# Reshaping a nanobody interface on an Azospirillum DUF2513 protein

The nanobody covers a largely helical surface of a DUF2513 domain-containing protein from Azospirillum. Two stretches of the target chain form this patch, with leucines and other hydrophobic side chains on the helices, some polar residues among them, and loops alongside.

Target sequence: MPKPQYSSRLMVQGYLTQDQIMLLLTADPGTGEVYTQSADAPCAAPEWLVVECHDRGLITPGDGPGRWRLSPDGWDAWNALLD

Starting nanobody: EVQLVESGGGLVQPGGSLRLSCAASGRGFIILTMAWYRQAPGKGRELVAGITRVGTARYADSVKGRFTISRDNAKNTLYLQMNSLRPEDTAVYYCAATAIDSSVTRVRLSDVSRYWGQGTLVTVSS

This is the structural model for those sequences.
């Protein structure tokens, strides 16, 4: 099994909450898009969580309201959670 | 501790189908992701398909369109539907999961635990 990789300062120096982890896991594996206000979601992500993930540099604004993308740090976290 | 038990492997002809199952059990953990890996004789272990707790799935290019990963959250069971099987799909298939302690509110990514089943053999041969 692969050894954990610390490729960014977030990965080495930070913690994620369970809520932040669950939001990241919703990302599209091909595009990195995260939908926080989609009609297809069982419930919208709370605004405080979206702001928190954005302030932590895990997601960046996407192509409109409720649309976000994984940042490079967000991708590093996403891959570590899946690997 | 999470325990994973695979079943459903066997011998099948090329073009055939199999459905693998992986039952997950354990208390005090949140399973974040589950996945199927495979290892053919003389080769490294490779990801076949993965699925997150919220249902987002990904696949190795070699299996896209033929394999479908799914998860039954009520039964805490992972499935792999394998169609149009080829001899190169012959391998031991392993169930894997990543999990965190349900009582921990701040999680370092290095603290995510990974668990493996013992594997189930799939042989595709005419």
């Amino acid at each position: 099994m692969p050894k954990p990789q610390y490729s960014s300062r977030l990965m080495v120096q930070g913690y994620l909450t369970q809520d932040q982890i669950m939001l990241l896991l919703t990302a599209d594996p091909g595009t990195g898009e995260v939908y926080t206000q989609s009609a297809d979601a069982p419930c919208a992500a709370p605004e405080w969580l979206v702001v928190e993930c954005h302030d932590r540099g895990l997601i960046t604004p996407g192509d409109g309201p409720g649309r976000w993308r994984l940042s490079p740090d967000g991708w590093d976290a996403w891959n570590a959670l899946l690997d | 501790e999470v325990q994973l038990v695979e079943s459903g492997g066997g011998l099948v002809q090329p073009g055939g189908s199999l459905r693998l199952s992986c039952a997950a059990s354990g208390r005090g953990f949140i399973i974040l992701t589950m996945a199927w890996y495979r290892q053919a004789p003389g080769k490294g272990r490779e990801l076949v398909a993965g699925i997150t707790r919220v249902g987002t799935a990904r696949y190795a290019d070699s299996v896209k369109g033929r394999f479908t990963i799914s998860r039954d959250n009520a039964k805490n069971t992972l499935y792999l539907q394998m169609n149009s099987l080829r001899p190169e799909d012959t391998a031991v298939y392993y169930c894997a999961a990543t999990a965190i302690d349900s009582s921990v509110t701040r999680v370092r990514l290095s603290d995510v635990s990974r668990y493996w089943g013992q594997g189930t053999l799939v042989t595709v041969s005419s």

The structures and the effect of every swap are computed predictions, not measurements. Each design is compared with the parent sequence, meaning the best one so far. Numbering is sequential along each chain and follows no antibody scheme. All swaps are in the binder.

## 1. Arg58Tyr + Arg106Met + Arg114Tyr

Computed binding goes down with Arg58Tyr + Arg106Met + Arg114Tyr. In the parent sequence, Arg58 forms a salt bridge with target Asp83, Arg106 rests against target Tyr15, and Arg114 hydrogen-bonds to the backbone of target Leu82 and Asp83. Removing positive charge near the target's acidic end may hurt, but the variant has no reliable pose and the three effects cannot be separated.

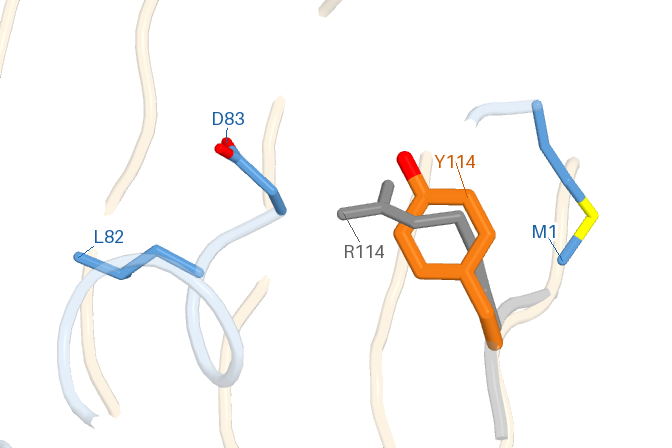
Arg114Tyr overlaid on the parent pose, with the old side chain gray, the new one orange, and target Met1, Leu82 and Asp83 blue. Each close-up shows one of several predicted models, with close polar atoms joined by dashes; some don't hold up in repeat predictions, and the text doesn't count them.

## 2. Val54Gln

Val54Gln lowers computed binding. The CDR2 valine sits against target Thr26, and the model cannot confidently place the variant. A longer, flexible, polar side chain is probably a poor substitute for this compact contact.

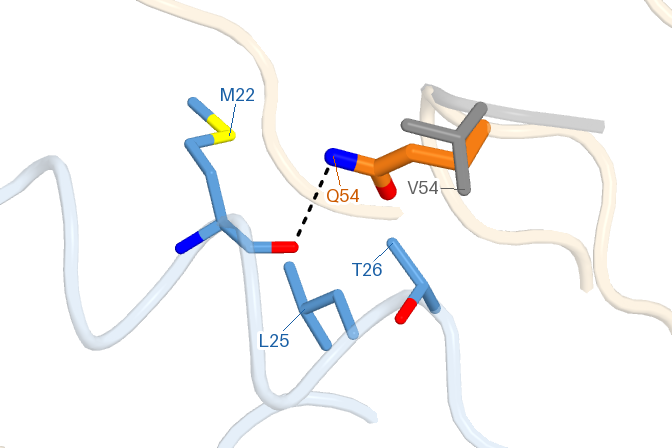
Val54Gln beside target Met22, Leu25 and Thr26.

## 3. Leu32Tyr

With Leu32Tyr, computed binding drops. This CDR1 leucine meets target Ile21 and Leu25 on the hydrophobic face of a helix. Tyrosine's contacts are uncertain, but its rigid ring and hydroxyl plausibly fit less well among those aliphatic groups.

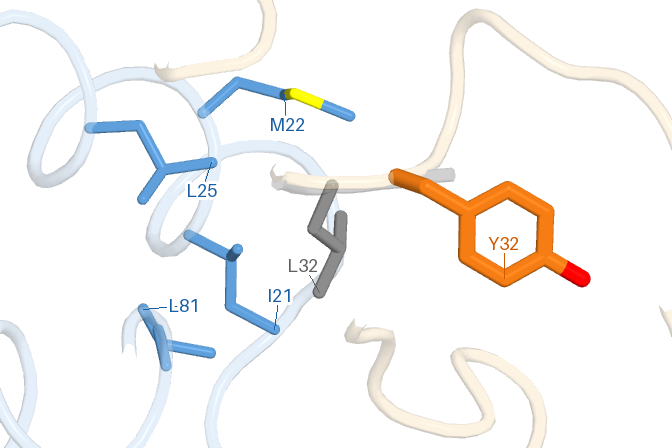
Leu32Tyr laid onto the parent pose, with target Ile21, Met22, Leu25 and Leu81.

## 4. Thr52Arg + Val107Gln + Ser110Thr

Thr52Arg + Val107Gln + Ser110Thr sends computed binding down. Binder Thr52 touches target Leu25, while binder Val107 pairs backbones with target Leu16 and leans on Ile21. Binder Ser110 has no persistent contact. No dependable pose emerges, so it is only an inference that long polar side chains disturb the two hydrophobic contacts.

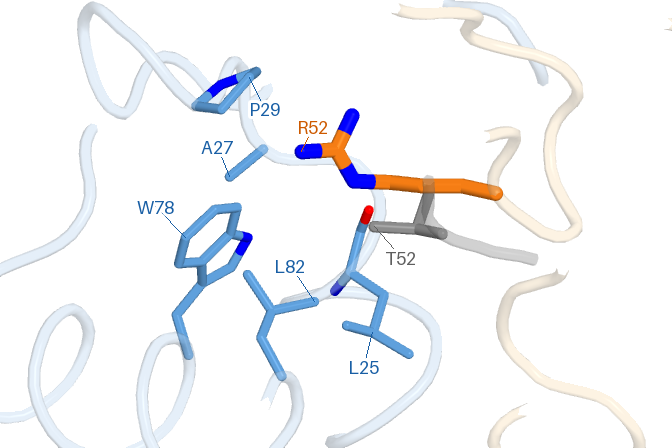
Thr52Arg among target Leu25, Pro29, Trp78 and Leu82.

## 5. Arg114Tyr

On its own, Arg114Tyr brings computed binding down. The CDR3 arginine lies against target Asp83 and hydrogen-bonds to its backbone and that of Leu82. The new geometry is unsettled, but tyrosine lacks the charge and multiple donors that seem to suit this chain end. This swap could therefore account for some of the loss in design 1.

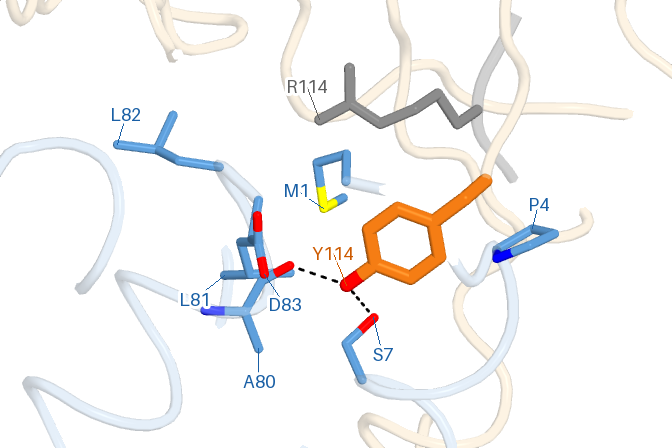
Arg114Tyr near target Met1, Leu81, Leu82 and Asp83.

## 6. Thr56Ser

Computed binding falls with Thr56Ser. The CDR2 threonine only grazes target Leu25, Thr26, Ala27 and Pro29, and the variant has no trustworthy pose, so contacts explain little. Serine keeps the hydroxyl and loses a methyl group, hinting that the methyl or the branched shape matters.

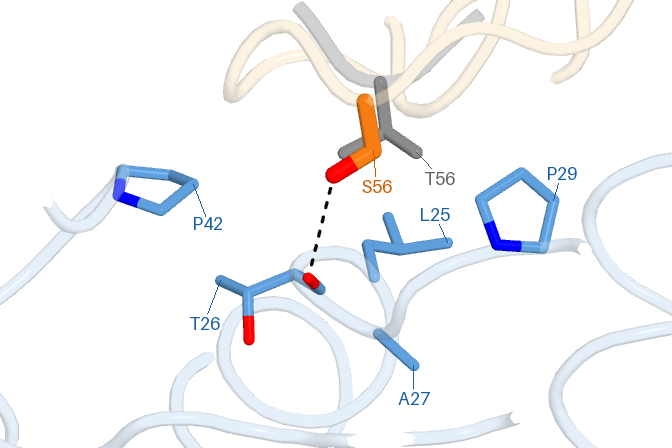
Thr56Ser next to target Leu25, Thr26, Ala27 and Pro29.

## 7. Thr52Ile + Val104His + Leu109Trp

Together, Thr52Ile + Val104His + Leu109Trp reduce computed binding. Binder Thr52 contacts target Leu25, and binder Val104 uses its backbone to hydrogen-bond to target Gln18. Binder Leu109 nestles among target Leu16, Ala77, Ala80 and Leu81. Tryptophan may overfill that space, though with three swaps and an uncertain pose, none can be singled out.

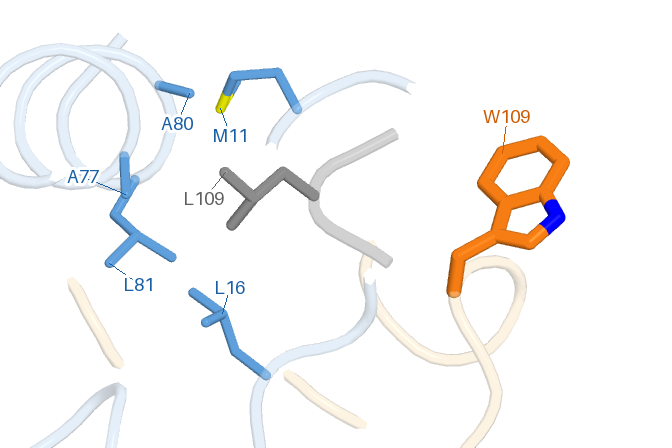
Leu109Trp superimposed on the parent pose, with target Leu16, Ala77, Ala80 and Leu81.

## 8. Ile30Met

Computed binding goes up with Ile30Met. The CDR1 isoleucine hardly reaches target Gln18 and Met22, whereas methionine settles against Gln18. Its longer, unbranched side chain probably spans the gap more easily. This design becomes the parent sequence.

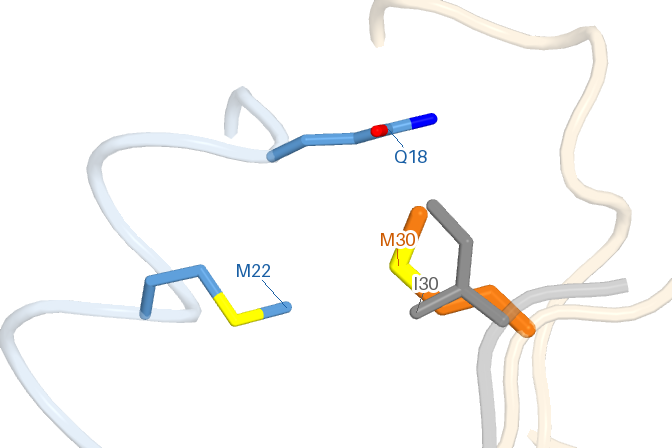
Ile30Met with target Gln18 and Met22.

## 9. Thr56Phe + Ser102Leu + Thr105Asn

Thr56Phe + Ser102Leu + Thr105Asn takes computed binding sharply down. In the current parent sequence, Thr56 hydrogen-bonds to the backbone of target Leu25, the Ser102 backbone bonds to target Gln18, and Thr105 skims target Leu16, Thr17 and Gln18. The variant cannot be placed with confidence. Phenylalanine may be too bulky at 56, but either CDR3 swap could also contribute.

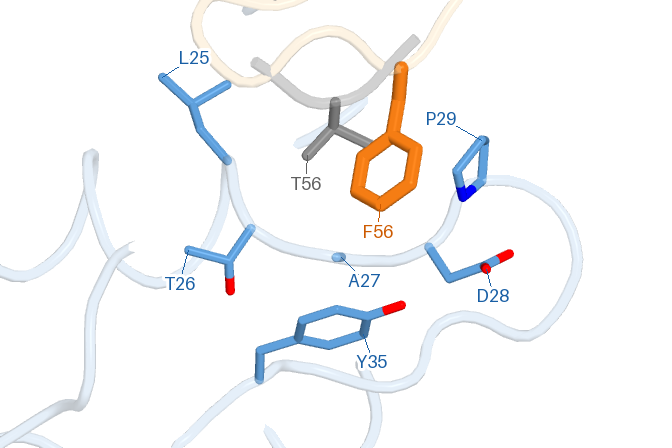
Thr56Phe alongside target Leu25 through Pro29 and Tyr35.

## 10. Arg53His

Arg53His causes a large drop in computed binding. The CDR2 arginine lies against target Met22, presumably using the hydrocarbon portion of its side chain. Histidine's polar, rigid ring may not reproduce that contact, although there is no reliable pose to check.

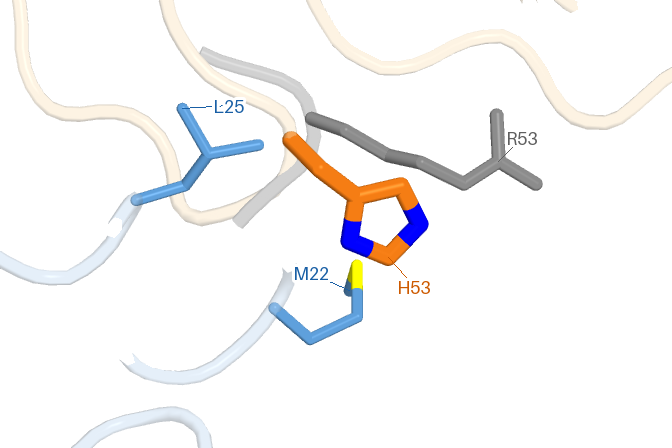
Arg53His near target Met22 and Leu25.

## 11. Val54Phe

Computed binding falls steeply with Val54Phe. The valine now contacts both Leu25 and Thr26 of the target, while the variant's placement is unresolved. Since glutamine also loses here, compact size appears to matter, and hydrophobicity alone seems insufficient.

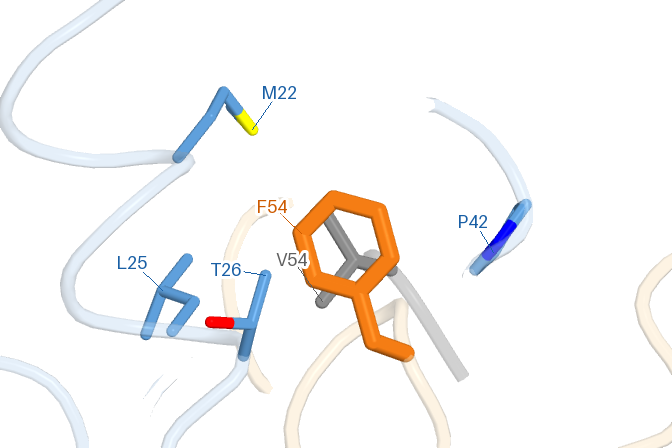
Val54Phe with target Met22, Leu25, Thr26 and Pro42.

## 12. Thr98Tyr

With Thr98Tyr, computed binding goes far down. This CDR3 threonine hydrogen-bonds to the backbone of target Leu81 and touches Leu82 and Asp83. The new contacts are unknown, but tyrosine holds its hydroxyl much farther out, so it likely loses the bond and crowds the site.

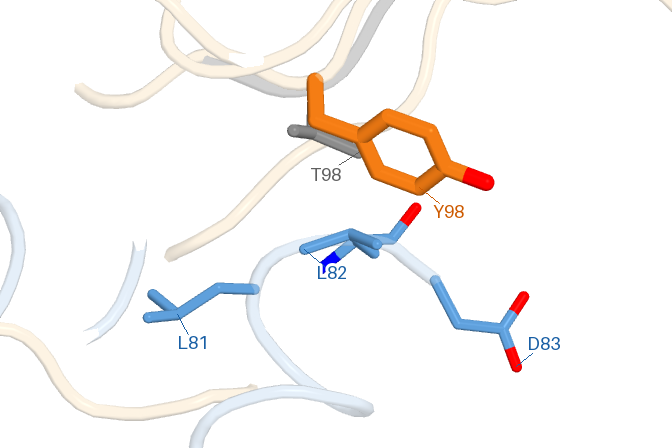
Thr98Tyr overlaid on the parent pose, beside target Leu81, Leu82 and Asp83.

## 13. Thr33Ile

Thr33Ile lowers computed binding substantially. The CDR1 threonine touches target Leu82, and isoleucine extends that contact to Leu25 and Leu81. Elsewhere, the hydrogen bond to target Tyr15 passes from binder Arg108 to Arg106. These contacts do not explain the loss, a reminder that more hydrophobic contact need not improve a prediction.

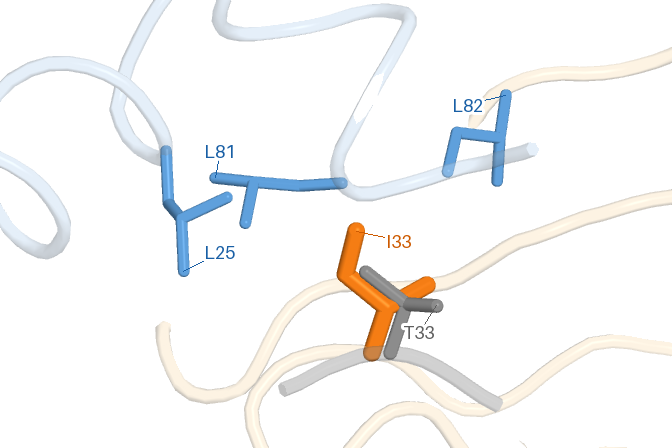
Thr33Ile among target Leu25, Leu81 and Leu82.

## 14. Thr56Val

Thr56Val raises computed binding. The hydrogen bond to the target Leu25 backbone gives way to packing against Thr26 and Pro29, and binder Val54 gains a contact with target Cys43. Valine keeps threonine's shape with a methyl in place of the hydroxyl. Alongside the serine and phenylalanine designs, this suggests a preference for a small, branched, nonpolar residue. Val56 joins Met30 in the parent sequence.

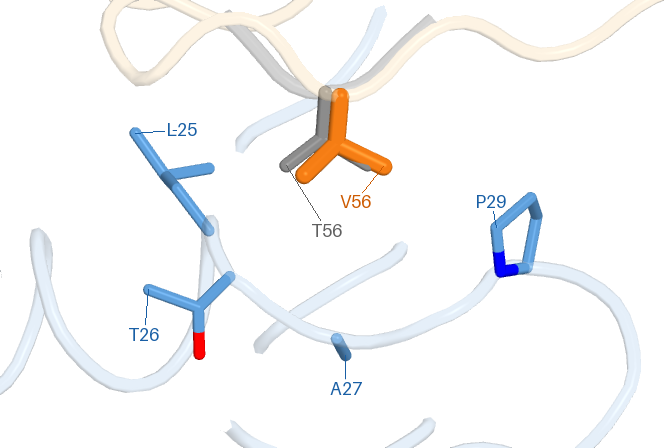
Thr56Val beside target Leu25, Thr26, Ala27 and Pro29.

## 15. Leu32Val

Computed binding drops heavily with Leu32Val. Leucine sits against target Ile21 and Leu25, but the shorter valine merely brushes them, along with Met22 and Leu81. Binder Thr33 gains a hydrogen bond to the target Leu81 backbone, while binder Tyr37 and Val54 lose touch with target Asp83 and Cys43, respectively. Given the tyrosine result, position 32 seems to need leucine's reach without extra bulk.

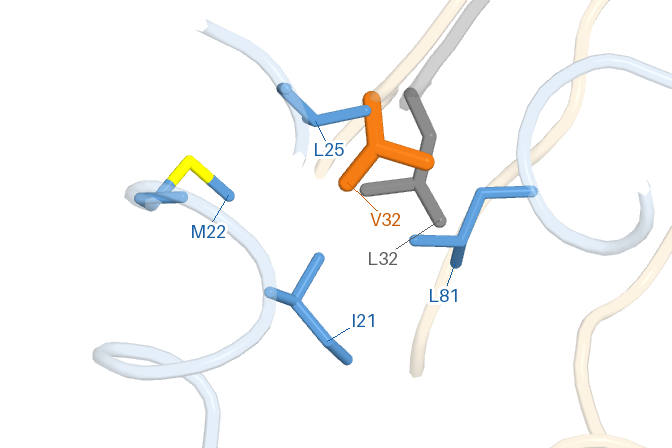
Leu32Val with target Ile21, Met22, Leu25 and Leu81.

## 16. Ala35Asn + Arg53Ile + Thr105Tyr

With Ala35Asn + Arg53Ile + Thr105Tyr, computed binding goes up. Binder Ala35 has no stable contact, whereas Asn35 hydrogen-bonds to the backbone of target Leu82. Binder Ile53 retains the contact with target Met22, consistent with an aliphatic surface being useful there.

Where binder Thr105 only skims the surface, Tyr105 lies across target Thr17, Gln18 and Asp19, pairing backbones with Gln18 and hydrogen-bonding to Asp19. Binder Tyr37 loses its contact with target Asp83. The added interactions plausibly outweigh that loss, though no single swap can take the credit. All three are kept.

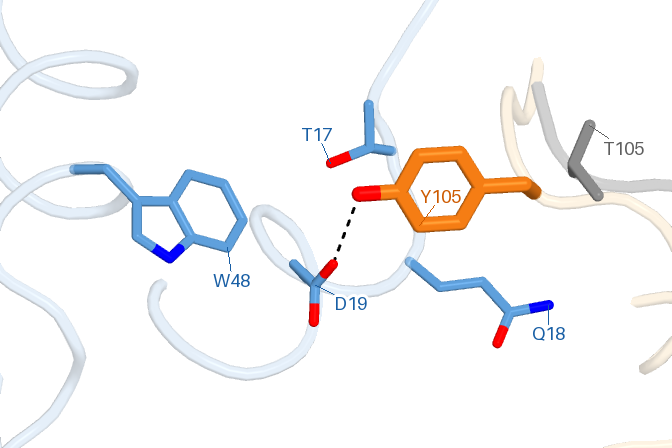
Thr105Tyr with target Thr17, Gln18, Asp19 and Trp48.

## The resulting sequence

Design 16 is the best overall, carrying Ile30Met + Ala35Asn + Arg53Ile + Thr56Val + Thr105Tyr. Its computed binding is far above that of the start, and its interface is confidently predicted.

Final nanobody: EVQLVESGGGLVQPGGSLRLSCAASGRGFMILTMNWYRQAPGKGRELVAGITIVGVARYADSVKGRFTISRDNAKNTLYLQMNSLRPEDTAVYYCAATAIDSSVYRVRLSDVSRYWGQGTLVTVSS

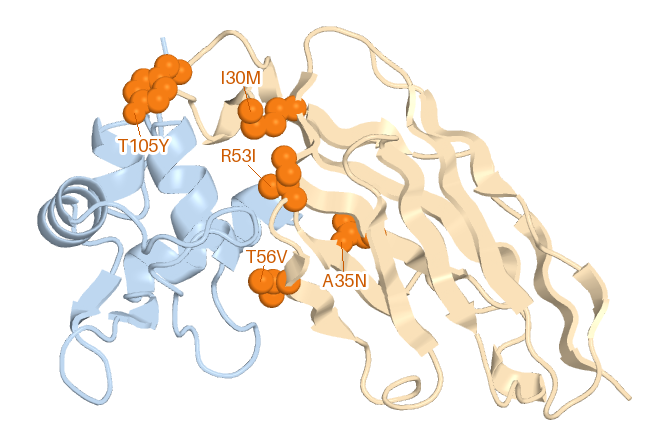
The final complex, with the target pale blue, the binder pale orange, and side chains that differ from the start as orange spheres.

## What this target wants from a binder

Along target Ile21, Met22, Leu25, Thr26 and Pro29, the predictions favor closely sized aliphatic side chains: leucine at binder position 32 and valine at 54 and 56. Isoleucine is compatible at 53, and Thr52 stays against target Leu25. Methionine is favored at binder position 30, although its contact with target Gln18 is not evident in the final model.

At the target's end, Leu81 through Asp83, they favor polar partners. Binder Thr98 and Arg114 hydrogen-bond to the backbone, as does Asn35, and threonine is preferred to isoleucine at 33.

Along target Tyr15 through Asp19, the best model uses backbone hydrogen bonds from binder Ser102, Val104, Tyr105 and Val107. Binder Arg106 and Arg108 contact target Tyr15, and binder Leu109 fills a neighboring hydrophobic site. Side-chain preferences here are less certain because the swaps come only in combinations.

The predictions argue against aromatic rings at binder positions 32, 53, 54, 98 and 114, against trimming the side chains at 32 or 56, and against a long polar residue at 54.